Side-chain substitutions in a minibinder against a bacterial YdhG-like protein

The target was a bacterial YdhG-like domain-containing protein.

Target sequence: MERFDTRVDAYISTFPPAVQLLLLQLRAIIHEEAPDVVETISWGMPTFKYKGTLVFFAGFKKHIGFYPLPSGIEAFAHELAGYHTSKGTIQFPLGAKLPEDLIRKLLRYRIAENEEKAKESRH

Starting minibinder: QLSEKEKKFLKIIKDFKKDMKALYKKYKNGEIDKDELEEGVIDLMMSLSEEEFDRLMDLMGEFVPSDDGDYDFEAILIAMEKMAEKLEALQ

Here is the predicted structure of the unmutated complex.
Amino acid sequence: MERFDTRVDAYISTFPPAVQLLLLQLRAIIHEEAPDVVETISWGMPTFKYKGTLVFFAGFKKHIGFYPLPSGIEAFAHELAGYHTSKGTIQFPLGAKLPEDLIRKLLRYRIAENEEKAKESRH
Amino acid sequence: QLSEKEKKFLKIIKDFKKDMKALYKKYKNGEIDKDELEEGVIDLMMSLSEEEFDRLMDLMGEFVPSDDGDYDFEAILIAMEKMAEKLEALQ
């Protein structure tokens, strides 16, 4: 199983350079926080698995979408007040820098959730 | 013949397919654009429990966009329909 899936490279390459830059940055942050993460494509979107679905992302015309699942949105609702969000989605506009510290917090929260659920399944 | 777990999952597939079909119809009618369609699909996926989401993501993982980044949304709906029919035939 590969940590890096060439289909994710292909997906990112279909977008304009400004979108590619943000998606590549997000991909790098995910691997830094979750070194054991495995990449796949689900529903045509780059999907990151670590003891289950961890997060996924997508590119759009005017933003990128980051999907830390509903539990991540709920846990950080206060810090997310300045972003367009829905049940499990966060939009990051193309004209701004990614909020790296917030993204890392979301990732660590999701990692801890997946680890805890894996421990409970074992017992 | 279907277990209770399989019956619950069949219902989830049918409900998801119904909502997807309604959303796709809005796209075909010009009521929403491609980005709105794709984000709407993601919102439907996020309404599922984490277990249901993981299982659906695994089942749908074989669908990828075309070379120009477009999804064949009708093929996806047909695949969902076939999965539901297969589960129903086991009853």
């Amino acid at each position: 199983m590969e940590r890096f899936d060439t289909r994710v490279d292909a997906y990112i390459s279909t977008f304009p350079p400004a979108v590619q830059l943000l998606l590549l940055q997000l991909r790098a942050i995910i691997h830094e926080e979750a070194p054991d993460v495995v990449e796949t494509i689900s529903w045509g979107m780059p999907t990151f698995k670590y003891k289950g679905t961890l997060v996924f992302f997508a590119g759009f015309k005017k933003h990128i979408g980051f999907y830390p699942l509903p539990s991540g949105i709920e846990a950080f609702a206060h810090e997310l007040a300045g972003y367009h969000t829905s049940k499990g989605t966060i939009q990051f506009p193309l004209g701004a820098k990614l909020p790296e510290d917030l993204i890392r917090k979301l990732l660590r929260y999701r990692i801890a959730e997946n680890e805890e659920k894996a421990k409970e399944s074992r017992h | 013949q279907l277990s209770e777990k399989e019956k619950k999952f069949l219902k989830i597939i049918k409900d998801f397919k119904k909502d997807m079909k309604a959303l796709y119809k809005k796209y075909k009618n010009g009521e929403i654009d491609k980005d709105e369609l794709e984000e709407g699909v993601i919102d439907l996926m996020m309404s599922l429990s984490e277990e249901e989401f993981d299982r659906l993501m695994d089942l749908m993982g074989e669908f990828v966009p075309s070379d120009d980044g477009d999804y064949d949304f009708e093929a996806i709906l047909i695949a969902m329909e076939k999965m539901a029919e297969k589960l129903e035939a086991l009853q």

All structures and outcomes here were predicted by computation, and none was tested experimentally.

Given E39D and Y71K in the first step, the binder was predicted to bind the target worse. Binder E39 had hydrogen-bonded to target H63 and Q91, and binder Y71 to the backbone of target W43 and G44. The variant could not be placed reliably, so its contacts offered no explanation, although aspartate has less reach than glutamate and lysine lacks a ring. The starting design remained the running best.

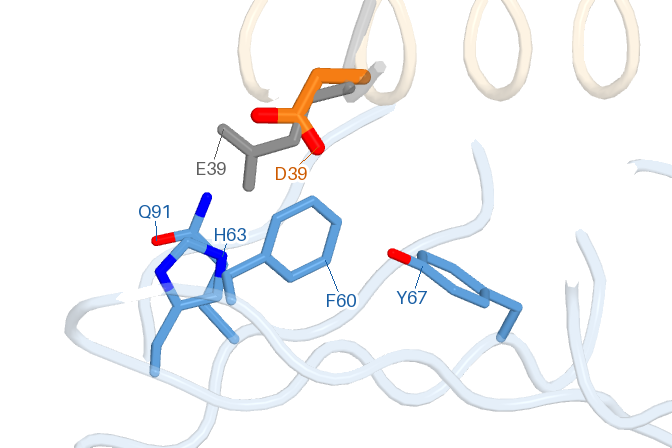
E39D is shown with the old side chain gray, the new one orange, and target F60, H63, Y67 and Q91 blue. Only one of the repeated predictions is pictured each time, with dashes for its possible hydrogen bonds; the text follows the consensus of the predictions, so the two can differ.

Predicted binding after G61E and L90Q was greatly improved. Binder G61, in helix 3, had only grazed target I41 and S42, whereas glutamate lay against target T40 and S42, hydrogen-bonded to T40 and formed a salt bridge with K49. Binder position 90 made no lasting contact in either form. The new polar bonds were the likelier cause, though neither substitution was tested alone. Both were carried forward.

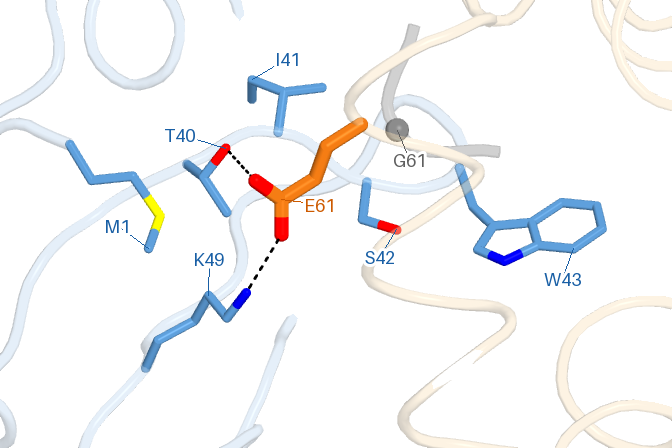
G61E is shown with target T40, I41, S42 and K49.

When F16I, D58Q and M60A were tried, the running best was expected to remain by far the better binder. Binder F16 had rested against target W43, a contact that isoleucine lost, while alanine at binder position 60 still touched W43. Neutral glutamine gave up the salt bridge from binder D58 to target K49. Thinner packing around the tryptophan and the missing charge may both have mattered, and the substitutions were dropped.

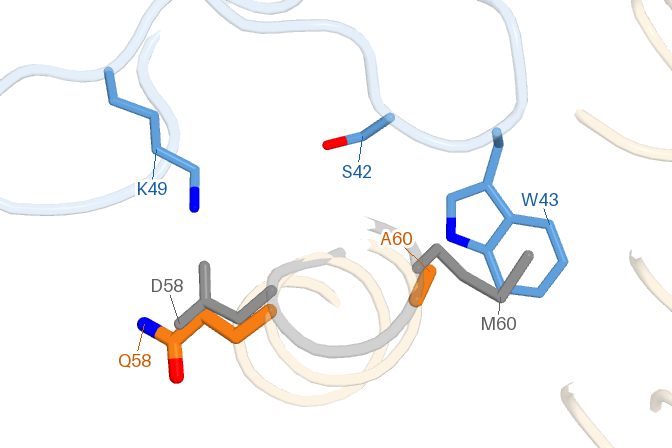
M60A and D58Q are shown with target S42, W43 and K49.

The computed effect of D35F and I42V was strongly unfavorable for binding. Phenylalanine at binder position 35 touched target F15, F60 and K61, but lost aspartate's hydrogen bond to the K61 backbone. Valine kept isoleucine's partners, target M45, F56 and Y67, while neighboring binder D43 lost its hydrogen bond to target S86. Added nonpolar contact apparently did not repay the loss of polar anchoring along helix 2. Neither substitution was kept.

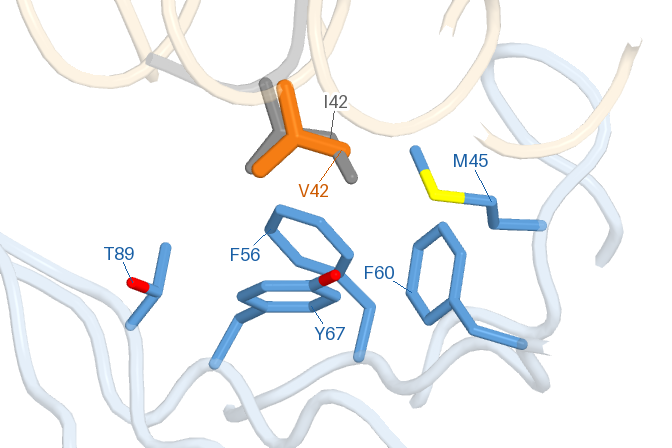
I42V is shown with target M45, F56 and Y67.

Given Y71F and I76H, the binder was predicted to bind better. Binder F71 stayed against target W43 and G44 without tyrosine's hydrogen bond to the W43 backbone, which suggested that this bond was dispensable. Histidine took over isoleucine's contact with W43, and binder D33 gained a salt bridge to target K61. A flat ring may suit the indole of tryptophan, but the contacts did not clearly explain the gain. Both substitutions entered the running best.

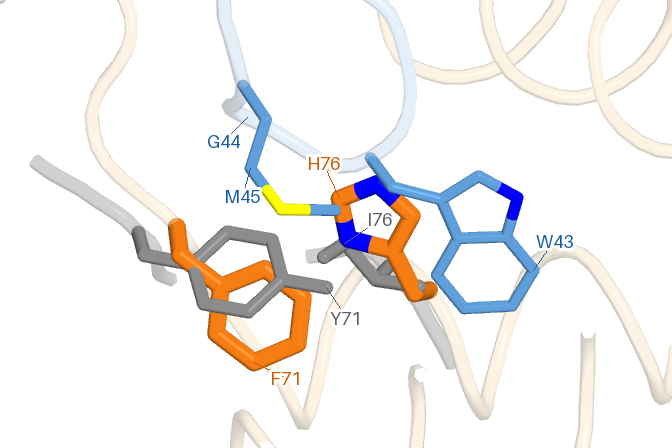
Y71F and I76H are shown with target W43, G44 and M45.

Modelled binding after D35Y, S66E and M80A was sharply reduced. Tyrosine still touched target F60 but lost the backbone hydrogen bond and salt bridge that binder D35 had made with target K61. Binder position 66 made no lasting contact before or after, and M80A removed a faint touch on target W43. As with D35F, the lost hold on K61 was a plausible cause. The variant was set aside.

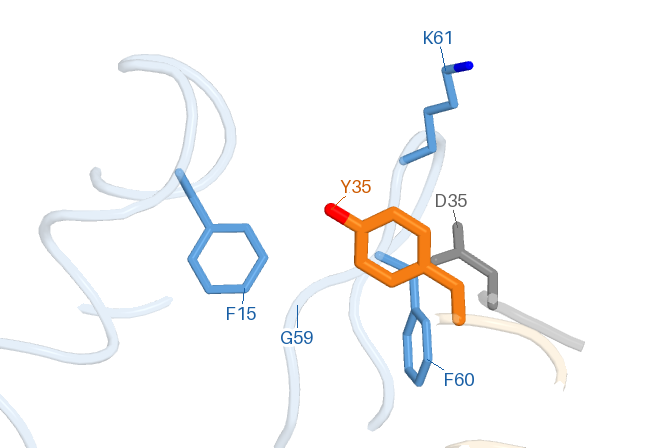
D35Y is shown with target F15, F60 and K61.

Against a variant carrying M57V and H76D, the running best was expected to be much the better binder, and it was retained. Binder M57 had lain against target S42 and T47, with a backbone hydrogen bond to S42, whereas the shorter valine only skimmed the surface. Aspartate at binder position 76 still met target W43, but put a charge beside a largely nonpolar ring. Either the lost reach or the charge could have been costly.

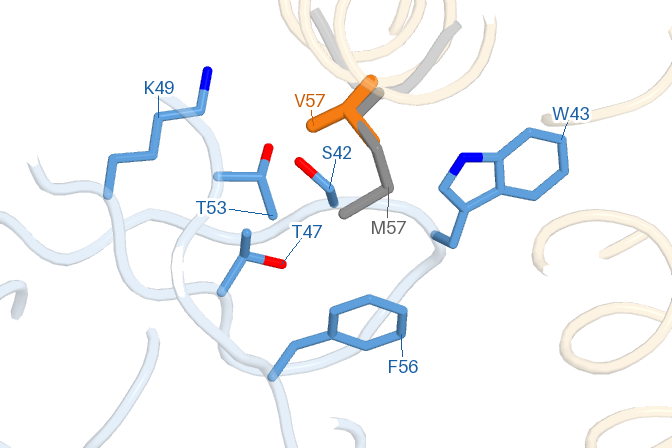
M57V is shown with target S42, T47, K49 and T53.

The predicted effect of L56F and M57A was unfavorable for binding. Binder position 56 touched target W43 as either leucine or phenylalanine. Alanine, like valine before it, lost methionine's hold on target S42 and T47, and binder F53 also parted from target L69. This again suggested that binder position 57 needed reach, although L56F may have contributed. Neither substitution went forward.

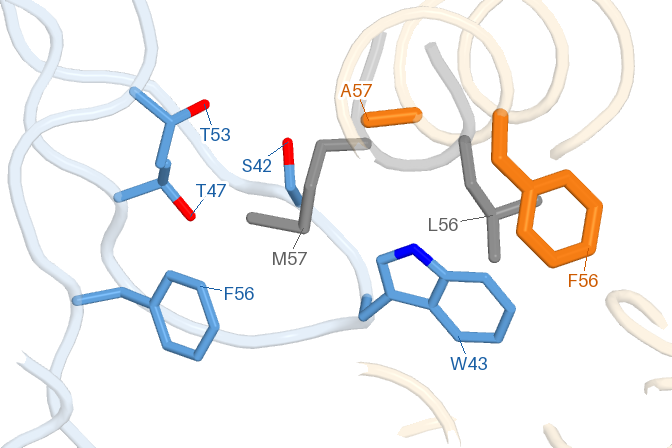
M57A and L56F are shown with target S42, W43 and T47.

Given E38F, G69I and D70H, the binder was expected to bind better. Binder E38 had scarcely reached target F60, whereas phenylalanine settled against target M45 and F60. In the binder's loop, isoleucine turned glycine's glancing contacts into packing against target R7, A10 and Y11. Histidine, replacing an unengaged aspartate, met target Y11, T14 and F15 and hydrogen-bonded to T14. The broader interface probably outweighed losses elsewhere, including the salt bridge from binder D33 to target K61. All three substitutions were carried forward, their separate shares unknown.

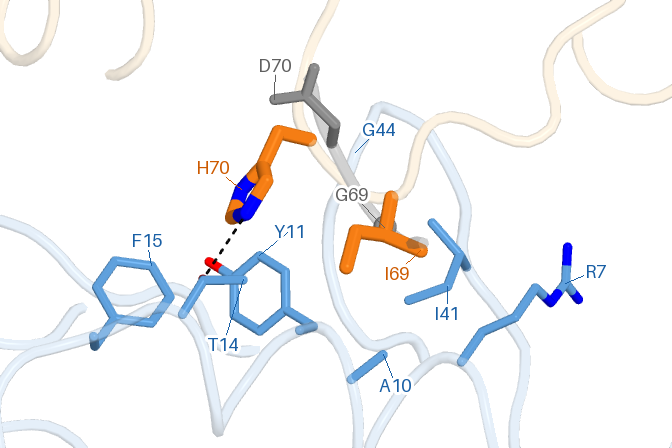
G69I and D70H are shown with target R7, A10, Y11, T14 and F15.

Computed binding after E39Y and L56M was reduced. Tyrosine preserved glutamate's contact with target F60 and its hydrogen bond to target H63, but not the bond to Q91. Methionine only brushed target W43, where leucine had packed, and binder D35 lost its bond to the target K61 backbone. A compact carboxylate seemed better suited to bridging H63 and Q91, though looser packing could also have counted. The running best was unchanged.

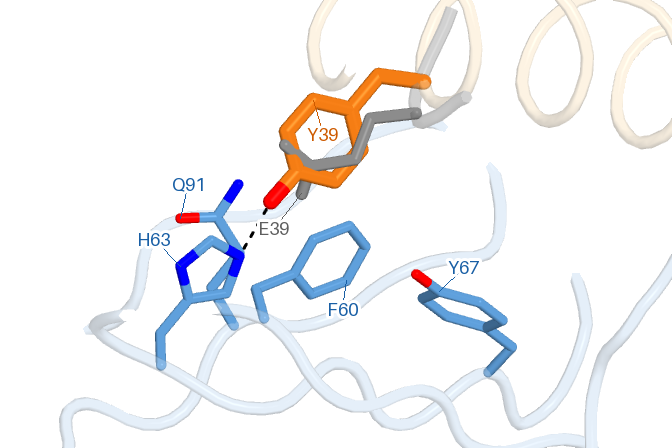
E39Y is shown with target F60, H63 and Q91.

With S49T, D54N and M80V, the running best was roughly matched in predicted binding. None of the original residues had held a lasting target contact, and binder T49 still made none. Asparagine hydrogen-bonded to target T53 and valine reached target W43, but binder M45 and M46 lost contact with target F56 and Y67, respectively. Gains and losses may have cancelled, and the substitutions were not adopted.

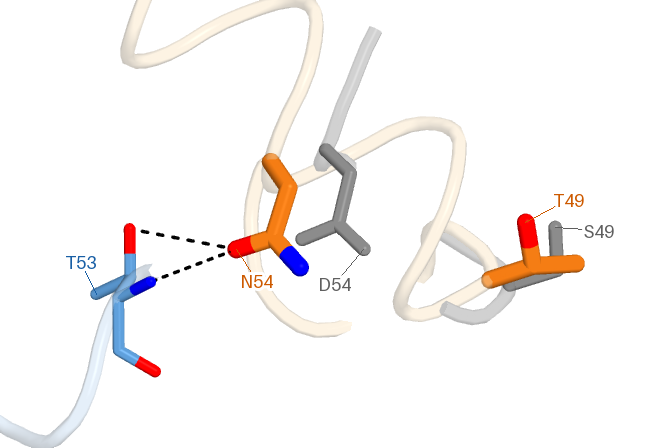
D54N and S49T are shown with target T53.

The modelled effect of I42Y and M45W was strongly unfavorable for binding. Tyrosine kept isoleucine's contacts with target M45 and Y67, while tryptophan kept methionine's with target W43 and F56 and also touched target M45. Binder M57, however, lost target W43. The contacts hardly explained so large a decline, but two bulky rings may have crowded an already filled surface. Both were discarded.

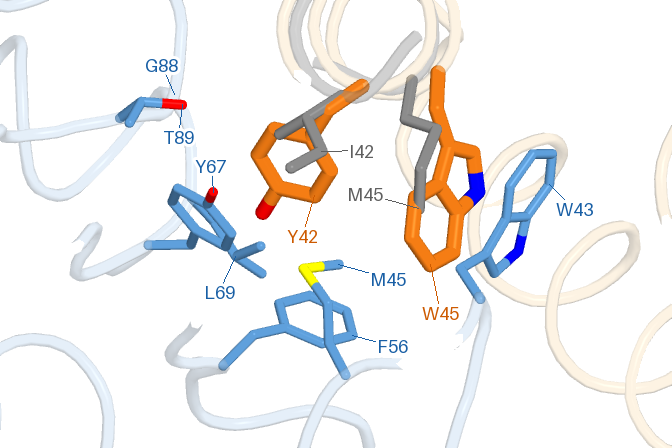
I42Y and M45W are shown with target W43, M45, F56 and Y67.

Given V41L and M46F, the binder was predicted to bind worse. Leucine touched target W43 as valine had. Phenylalanine retained methionine's contacts with target F56, Y67, L69, P70 and G88 and added T89, but adjacent binder M45 lost target F56. Larger side chains on this stretch of helix 2 may have disturbed their neighbors' fit, and neither was kept.

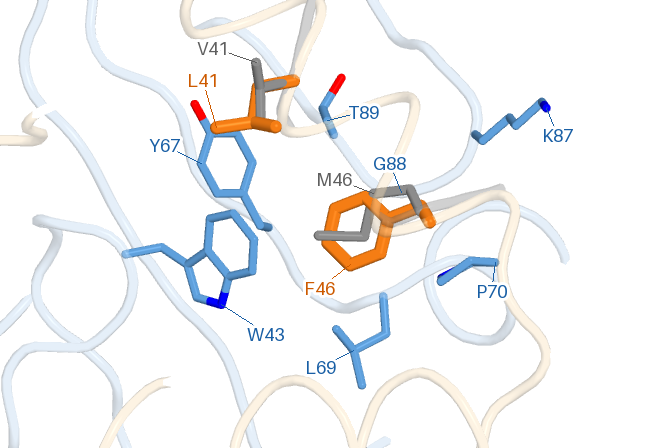
M46F and V41L are shown with target W43, Y67, L69, P70, G88 and T89.

Predicted binding after D35M and F53I was reduced. Methionine stayed against target F60 but, like the aromatic replacements of binder D35, made no polar bond to target K61. Binder F53 had covered target T53, F56 and L69, whereas isoleucine met L69 and P70. The missing carboxylate and the shifted packing were both plausible causes, and the running best stood.

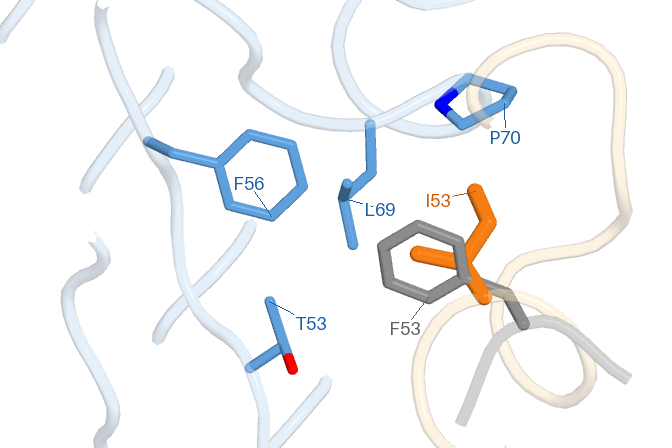
F53I is shown with target T53, F56, L69 and P70.

When E39R, F53P and I69N were introduced, the running best was expected to remain far the better binder. Arginine lost glutamate's hydrogen bonds to target H63 and Q91. Proline, which tends to disrupt helices, kept none of the contacts of binder F53. Asparagine retained target Y11 but lost R7 and A10, and neighboring binder H70 lost its bond to target T14. With three regions disturbed, the decline could not be apportioned, and nothing was retained.

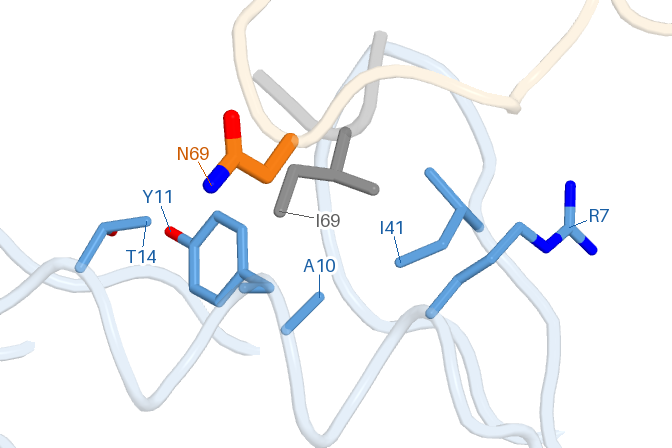
I69N is shown with target R7, A10, Y11 and T14.

The computed effect of M57F and M60F was unfavorable for binding. Both rings touched target W43 as the methionines had, and binder F57 kept target F56 and added S42, while binder M45 lost target F56. These small shifts gave no firm explanation, though flexible methionines may have fitted around the tryptophan better than rigid rings. The pair was dropped.

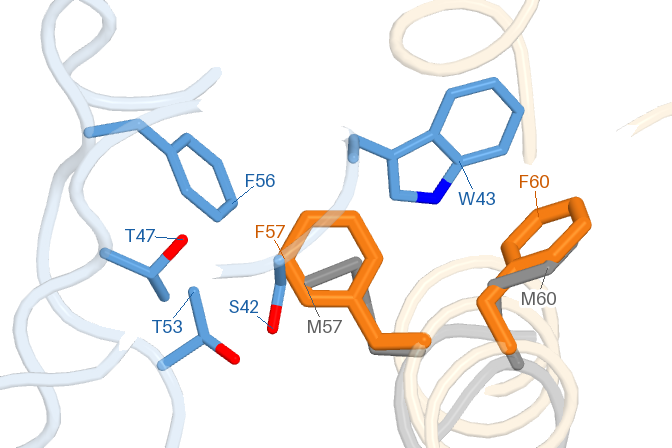
M57F and M60F are shown with target S42, W43 and F56.

The best design overall came from the ninth step and carried E38F, G61E, G69I, D70H, Y71F, I76H and L90Q. It was predicted to bind far better than the starting design, with a confidently modelled interface.

Final minibinder: QLSEKEKKFLKIIKDFKKDMKALYKKYKNGEIDKDELFEGVIDLMMSLSEEEFDRLMDLMEEFVPSDDIHFDFEAHLIAMEKMAEKLEAQQ

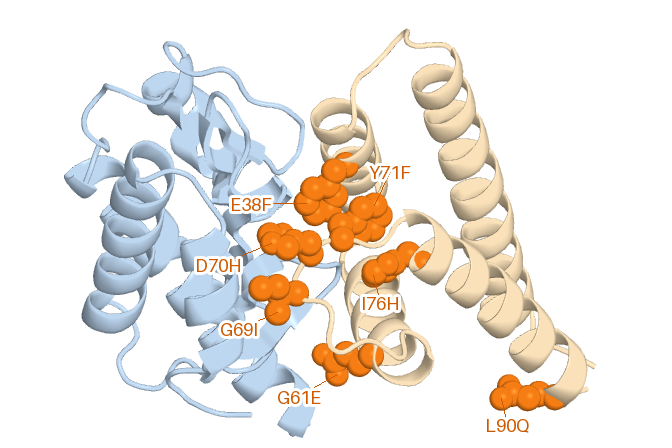
The whole final complex is shown with the target pale blue, the binder pale orange, and side chains that differ from the start as orange spheres.

The predictions favored a binder that surrounded target W43 with nonpolar or aromatic side chains, here F16, V41, M45, L56, M57, M60, F71 and H76. Binder I42, M46 and F53 covered the hydrophobic surface around target F56, Y67 and L69. Acidic binder residues supplied the polar anchors: D35 for target K61, E39 for target H63 and Q91, and E61 for target K49. The favored design also widened the interface, with aromatic F38 against target M45 and F60, nonpolar I69 against target A10 and Y11, and H70 hydrogen-bonded to target T14.

Because substitutions always came in groups, preferences at single positions remained inferences. Within that limit, the predictions disfavored replacing binder D35 or E39, adding bulk at binder positions 41, 42, 45 and 46, shrinking F16, I42 or F53, and exchanging M57 or M60 for either small residues or rings. They also disfavored charges at binder positions 71 and 76, beside target W43. Above all, they favored preserving the fit of the core and its acidic anchors while giving poorly engaged positions at the edge side chains that could reach the target.